Side-chain preferences of an antibody Fv designed against Cmr5

The target is the CRISPR type III-B/RAMP module-associated protein Cmr5 from Euryarchaeota, modelled with this sequence: MDKKGAVSAYQYGERAKSELIIASQLITVLSGLKDAERTGGRKIVLQCLESVRIELQFALRATNNSEFQKSIDNLNHAISLVESSDFDQSVKSIGSAITHATTVAMLAWQELEKHEFV

The starting antibody Fv is: VH: EVTLKESGPALVKPTQTLTLTCTFSGFSLSSSFESVGWIRQPPGKALEWLANIWSEDFKVYNPSLKNRLTISKDTSKNQVVLTMTNMDPVDTATYYCARLRLTDDDVWGQGTMVTVSS VL: DIQMTQSPSSLSASVGDRVTITCLASEDIGSFLAWYQQKPGKAPKLLIYAASKLASGVPSRFSGSGSGTDYTLTISSLQPEDFATYYCQQTDSLSYTFGGGTKVEIK

The predicted pose of the binder on its target:
Amino acid sequence: MDKKGAVSAYQYGERAKSELIIASQLITVLSGLKDAERTGGRKIVLQCLESVRIELQFALRATNNSEFQKSIDNLNHAISLVESSDFDQSVKSIGSAITHATTVAMLAWQELEKHEFV
Amino acid sequence: EVTLKESGPALVKPTQTLTLTCTFSGFSLSSSFESVGWIRQPPGKALEWLANIWSEDFKVYNPSLKNRLTISKDTSKNQVVLTMTNMDPVDTATYYCARLRLTDDDVWGQGTMVTVSS
Amino acid sequence: DIQMTQSPSSLSASVGDRVTITCLASEDIGSFLAWYQQKPGKAPKLLIYAASKLASGVPSRFSGSGSGTDYTLTISSLQPEDFATYYCQQTDSLSYTFGGGTKVEIK
């Protein structure tokens, strides 16, 4: 991975990681809601997840790193699980999405360390 | 060199709360991609993961124990603290803290034996 | 929650033998799997990460393979210092489930 590619992968990987962590925390809050609060919360959480998916698709296109596709696949699964109120499995699937995005950022960070940019 | 050391009581009475401190050096939880986890091992039994905390203050707990566990960090002191409530004799184990980035530089503490008995 | 089934639970082998230990995940873990070696009275030591990547300072007789749900640790020629218990660990969903362990005993 060249230096320019490492900077780009780091930036997109960190952004994706942060967004997915927020998504995980929102799904956890949603799982504790009941009745009308859950129904309204689900709509908000789903809108957030849609926005995160758009950002991951942009990250995939900008980096051409297949780890982002794997992250997107896990996010798509998590969205389906939120729709069906399977919040425990949704959080687990988001955890897998986070792992893939973190891997991109971590490997890029290690490359930048080798070149003493960080 | 990365090192971690567990500290806390060697003996705890049933129903009491266990507090363990992991003090580490050679890295900081204010740096990206750092994570410290807690793992326990009852005498003669398998390893059991308890919790992780990441530099972003993102926390993950073993689902079967989440009601009893709290993990926190103090980055200025290079410490991670695990609290486990309502101790029982079955919780007798060696407790380890570890840098769990799952790369070739992950490191474990030496462990501390905690006995739970009347 | 992801379950890790490790087999065998114990084995006896001679120095120079090829030893194979398997780990089955209850679902696809994307090759996010680690192998640890633990000697009595000591903390576990990382051998393999990302299913197949050798940790620094680990002898090349250790290798990891597998994908999806099925993973294998191989010791190509068992040495006296390899007498230990071995654990797999999945790290896919930020939940770090361990296998039950495999105790390797020398005949």

The site is helical and draws on two stretches of the target, around Y10 to I21 and K92 to W109. Heavy-chain F33 lies on a largely hydrophobic patch, heavy-chain F58 and T103 rest on target I21 and M106 respectively, and heavy-chain E56 pairs with target K17. The light chain covers target K92 to H100. Residues are numbered sequentially along each chain, not by an antibody scheme. All structures and outcomes here are computed predictions, untested by experiment.

The first mutant, heavy-chain F58E in CDR-H2, ranks far worse than the starting design. The phenylalanine lies against target I21, whereas the glutamate mutant cannot be placed reliably on the target. A charged carboxylate is probably a poor partner for this aliphatic side chain.

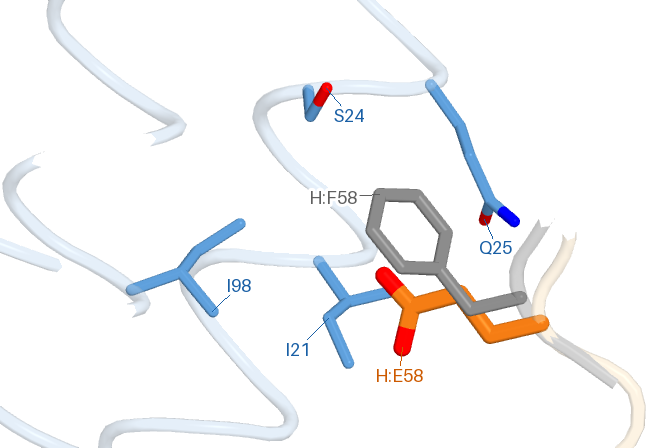
Heavy-chain F58E is laid onto the earlier pose, with the old side chain gray, the new one orange, and target I21, S24, Q25 and I98 blue. Each close-up shows one of several predicted models, with close polar atoms joined by dashes; a bond that most other predictions lack is treated as absent in the text.

Heavy-chain E56Q, in the same loop, gives a poorer predicted binder. The glutamate forms a salt bridge with target K17 but also sits near the like charge of target E14. The mutant has no dependable pose, though the result suggests that the attraction is worth more than the repulsion costs.

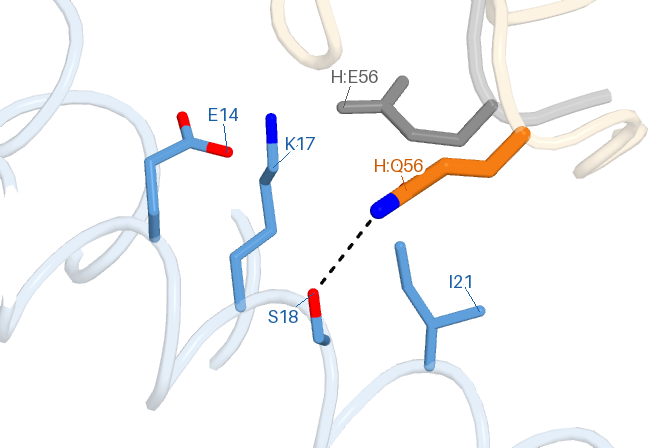
Heavy-chain E56Q is shown with target E14, K17, S18 and I21.

With heavy-chain F33R and R101P together, predicted binding is much weaker. F33, in CDR-H1, contacts target Y10, E14, A105, M106 and W109, while R101, in CDR-H3, only grazes target M106. The new contacts are uncertain. Arginine may suit the hydrophobic patch badly and proline may distort its loop, but the effects cannot be separated.

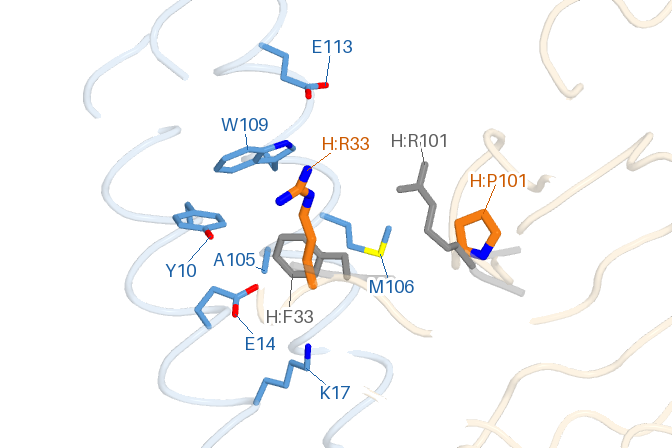
Heavy-chain F33R and R101P appear among target residues including Y10, M106 and W109.

The heavy-chain E56A mutant ranks far worse than the running best, which is still the starting design. No trustworthy complex emerges, but alanine cannot form the salt bridge to target K17. It also lacks the reach and polarity of glutamine, which may explain the larger penalty.

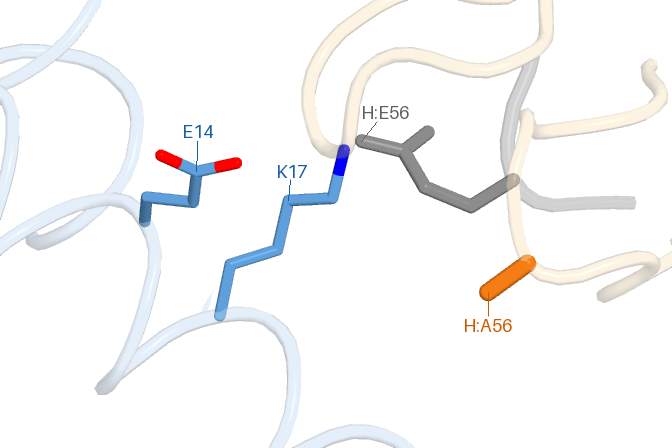
Heavy-chain E56A is shown beside target E14 and K17.

Combining light-chain E27K and F32W in CDR-L1 is expected to give a much weaker binder. Beforehand, E27 pairs with target K92 and F32 rests on target T99 and H100; afterwards, the binding mode is unresolved. Charge repulsion, an oversized ring or both could be responsible.

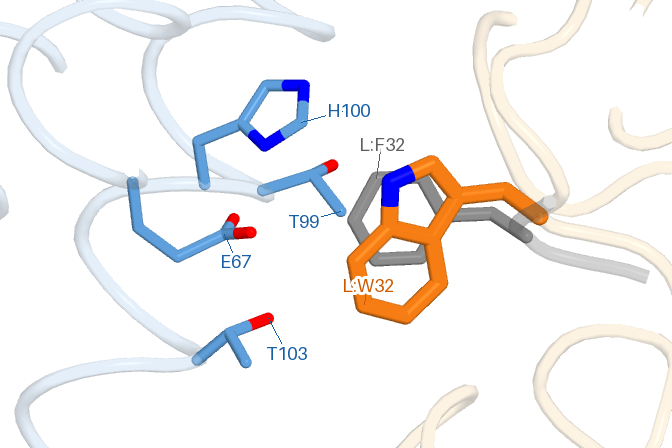
Light-chain F32W is laid onto the earlier pose near target E67, T99, H100 and T103.

Light-chain S93K, in CDR-L3, makes a far poorer predicted binder. The small serine sits against target K92, so lysine would put a long, positive side chain beside another. Repulsion or crowding is plausible, although there is no reliable pose to show either.

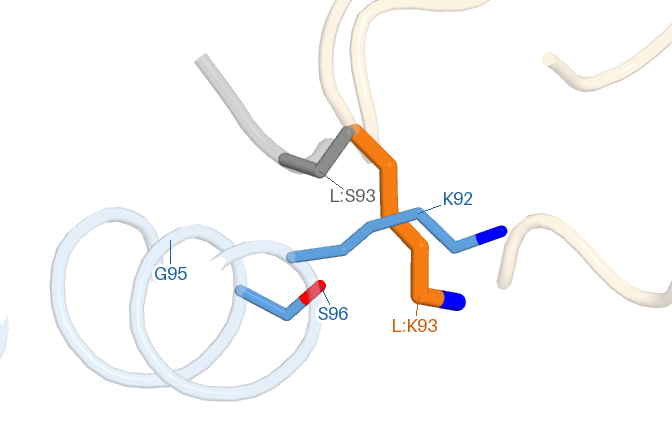
Light-chain S93K is overlaid on the earlier pose with target K92, G95 and S96.

Predicted binding is weaker with the neighbouring mutation, light-chain L94I. Leucine fits against target G95 and I98, and the position of the isoleucine mutant is uncertain. Since both side chains are hydrophobic and equal in size, shape probably matters: isoleucine branches closer to the backbone.

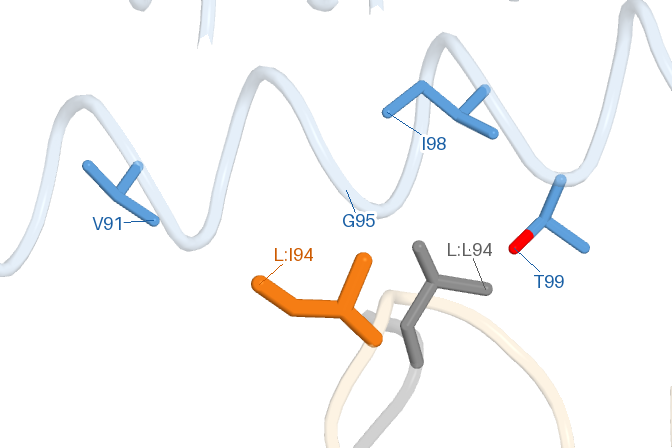
Light-chain L94I is shown with target V91, G95, I98 and T99.

Light-chain G30S, in CDR-L1, ranks better and becomes the running best. Glycine has no consistent contact with the target, and serine only brushes target H100, while heavy-chain F33 gains packing against target T102. These small changes do not clearly explain the result, though serine may steady the loop by limiting backbone freedom.

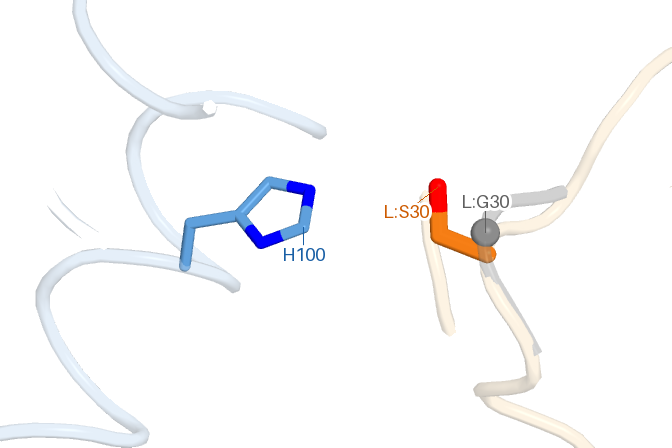
Light-chain G30S is shown beside target H100.

Adding heavy-chain S32N and light-chain F32Y makes predicted binding stronger, and both are carried forward with light-chain G30S. In CDR-H1, asparagine keeps the serine's hydrogen bonds to target E14 and K17 and adds one to target Y10. Tyrosine preserves the ring packing on target T99 and H100 and, with its added hydroxyl, hydrogen-bonds to target E67 and T103. Elsewhere, light-chain D92 gains a hydrogen bond to target H100, and heavy-chain F33 loses contact with target E14. Either mutation could help by adding polar contacts while keeping existing ones, so neither can be credited alone.

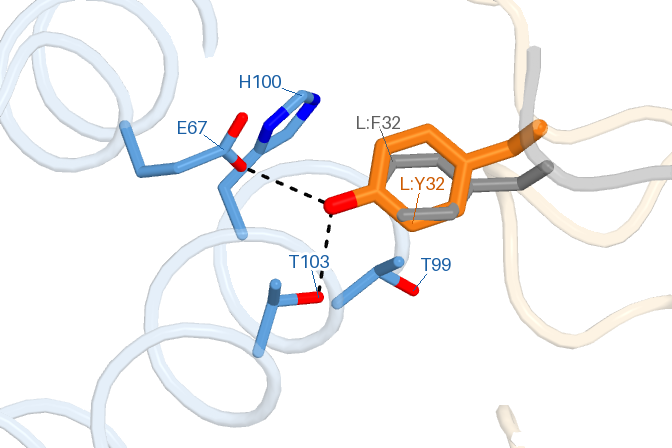
Light-chain F32Y appears with target E67, T99, H100 and T103.

The mutant with heavy-chain F33D and F58H ranks far worse than this new running best. Before mutation, F33 nestles among target Y10, T102, A105, M106 and W109, and F58 now lies against target I21, S24 and I98. The mutant has no convincing pose. Both replacements are more polar and probably suit these surfaces less well, but their shares of the loss are unknown.

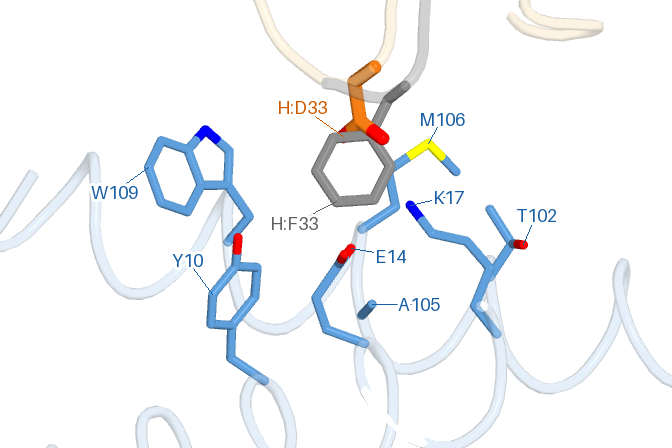
Heavy-chain F33D is laid onto the earlier pose among target residues including Y10, T102, M106 and W109.

Heavy-chain F33G alone is expected to be a much weaker binder. The ring's packing disappears, leaving only a glancing contact with target K17, and heavy-chain N32 loses its hydrogen bonds to target E14 and K17. Heavy-chain T103 gains a hydrogen bond to target Q110, and light-chain Y32 gains one to target H100 along with packing on target T103, but these do not compensate. The ring appears both to fill the patch and to position its neighbour.

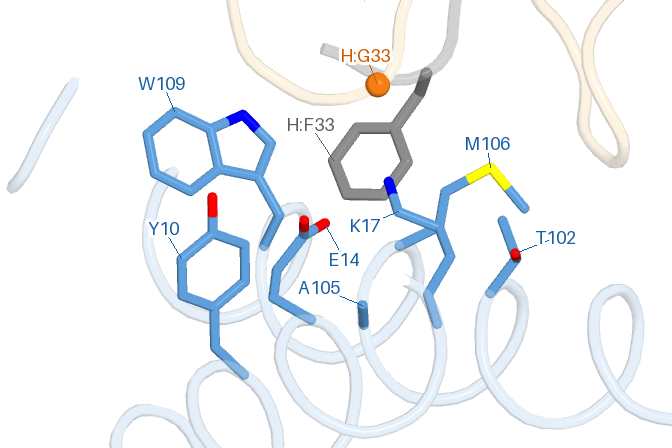
Heavy-chain F33G is shown with target residues including Y10, K17, M106 and W109.

Heavy-chain E56Y gives a poorer predicted binder. The salt bridge to target K17 gives way to packing against target K17 and I21. As with glutamine, a sizeable neutral side chain seems to replace only part of what the charge provides.

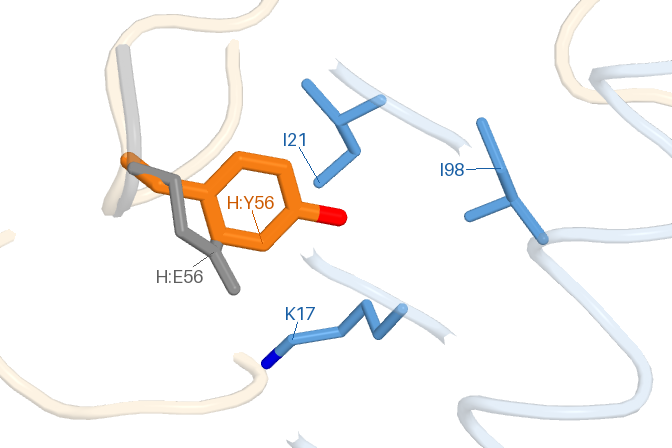
Heavy-chain E56Y appears beside target K17, I21 and I98.

With heavy-chain F33Q, predicted binding is far weaker. Glutamine still reaches target A105, M106 and W109 and forms a hydrogen bond to target E14, but it gives up the packing on target Y10 and T102. Heavy-chain N32 again loses its bonds to target E14 and K17. A flexible amide is apparently no substitute for a broad, nonpolar ring.

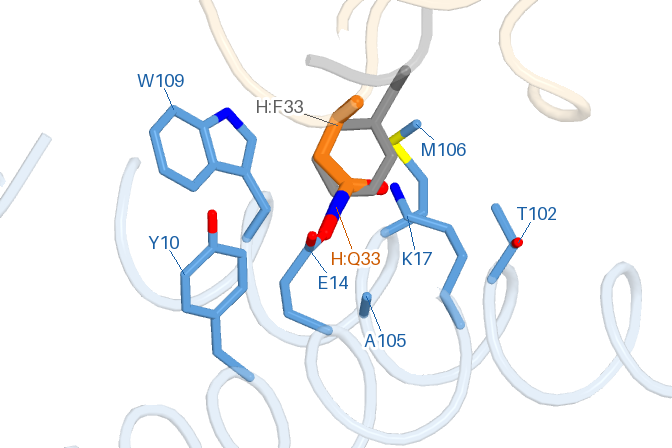
Heavy-chain F33Q is shown with target residues including E14, A105, M106 and W109.

Pairing heavy-chain F33R with light-chain L94V yields a mutant that ranks far worse. Arginine hydrogen-bonds to target Y10 but retains packing only on target W109, and the shorter valine keeps target I98 while losing G95. Also lost are the heavy-chain N32 bond to target K17, the heavy-chain F58 contact with target S24 and the light-chain D92 backbone hydrogen bond to target T99. The interface seems to loosen across both chains, and either mutation may contribute.

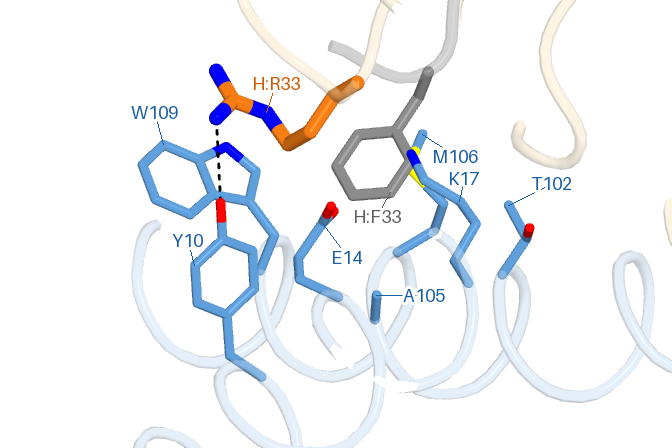
Heavy-chain F33R appears among target residues including Y10, K17, M106 and W109.

Heavy-chain F33G with E56M makes a much poorer predicted binder. The mutations remove both the ring on the hydrophobic patch and the charge that pairs with target K17, and the complex cannot be modelled with confidence. Because F33G alone carries a large penalty, this says little about methionine.

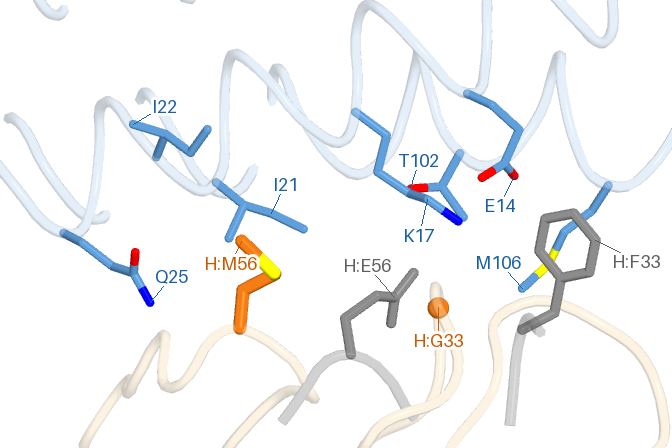
Heavy-chain F33G and E56M are shown with target residues including E14, K17, I21 and M106.

Light-chain S93K, now made on the current running best, again ranks far worse. Here the serine only skims target K92, G95 and S96, and the lysine mutant once more lacks a reliable pose. A position with little contact can still be restrictive, presumably through limited room or the nearby positive charge.

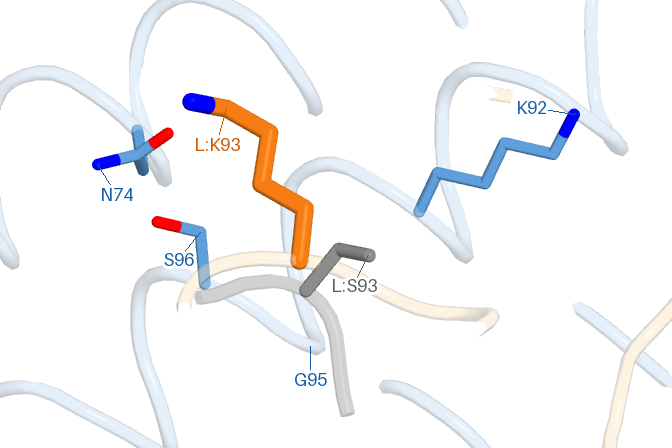
Light-chain S93K is shown with target N74, K92, G95 and S96.

The light-chain Y32K mutant is expected to be a weaker binder. Lysine keeps the packing on target T99 and H100 and the hydrogen bond to target T103, and it turns the hydrogen bond with target E67 into a salt bridge. The contacts alone do not explain the loss. A rigid ring may pack better, or cost less to bury, than a flexible charged chain.

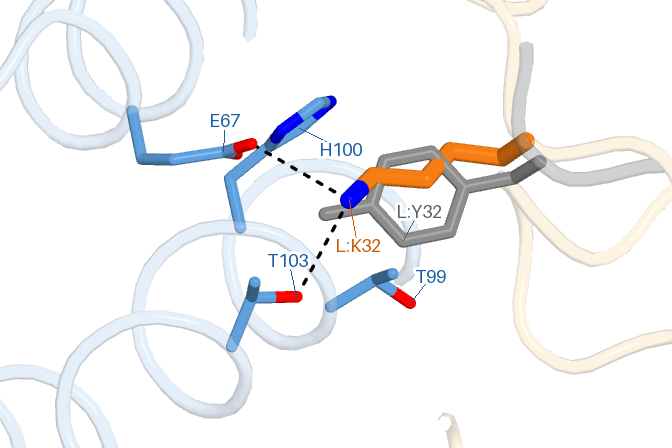
Light-chain Y32K appears with target E67, T99, H100 and T103.

The best design overall carries heavy-chain S32N and light-chain G30S and F32Y. It ranks far better than the starting design, and its interface is predicted with moderate confidence.

Its sequence is: VH: EVTLKESGPALVKPTQTLTLTCTFSGFSLSSNFESVGWIRQPPGKALEWLANIWSEDFKVYNPSLKNRLTISKDTSKNQVVLTMTNMDPVDTATYYCARLRLTDDDVWGQGTMVTVSS VL: DIQMTQSPSSLSASVGDRVTITCLASEDISSYLAWYQQKPGKAPKLLIYAASKLASGVPSRFSGSGSGTDYTLTISSLQPEDFATYYCQQTDSLSYTFGGGTKVEIK

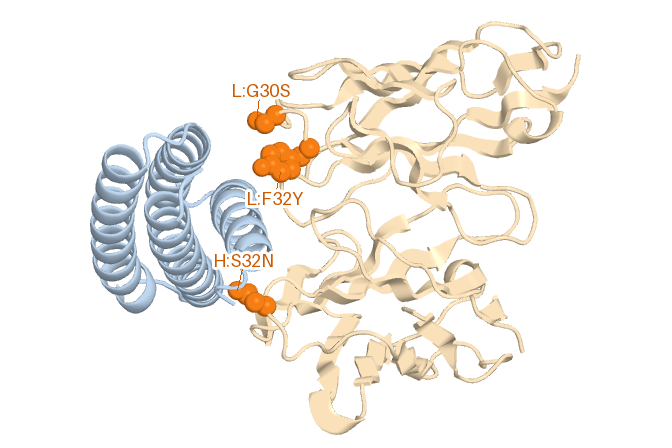
The whole final complex is shown with the target pale blue, the binder pale orange and the side chains that differ from the start as orange spheres.

Against this face of Cmr5, the predictions favor hydrophobic anchors bordered by matched polar groups. The clearest preference is for phenylalanine at heavy-chain 33, against target Y10, T102, A105, M106 and W109, with heavy-chain L102 and T103 also covering M106. Phenylalanine is preferred at heavy-chain 58, over target I21, S24 and I98, and leucine at light-chain 94, over target G95 and I98.

Around these anchors, the predictions favor glutamate at heavy-chain 56 opposite target K17, serine over glycine at light-chain 30, and the hydrogen-bonding combination of heavy-chain N32 and light-chain Y32. The best design also keeps light-chain E27 paired with target K92 and light-chain D92 bonded to target S96, T99 and H100, although neither is tested alone. The changes to avoid, on these predictions, are small, polar or charged replacements for heavy-chain F33, an acid at heavy-chain 58, loss of the charge at heavy-chain 56, branching near the backbone at light-chain 94, and lysine at light-chain 32 or facing target K92.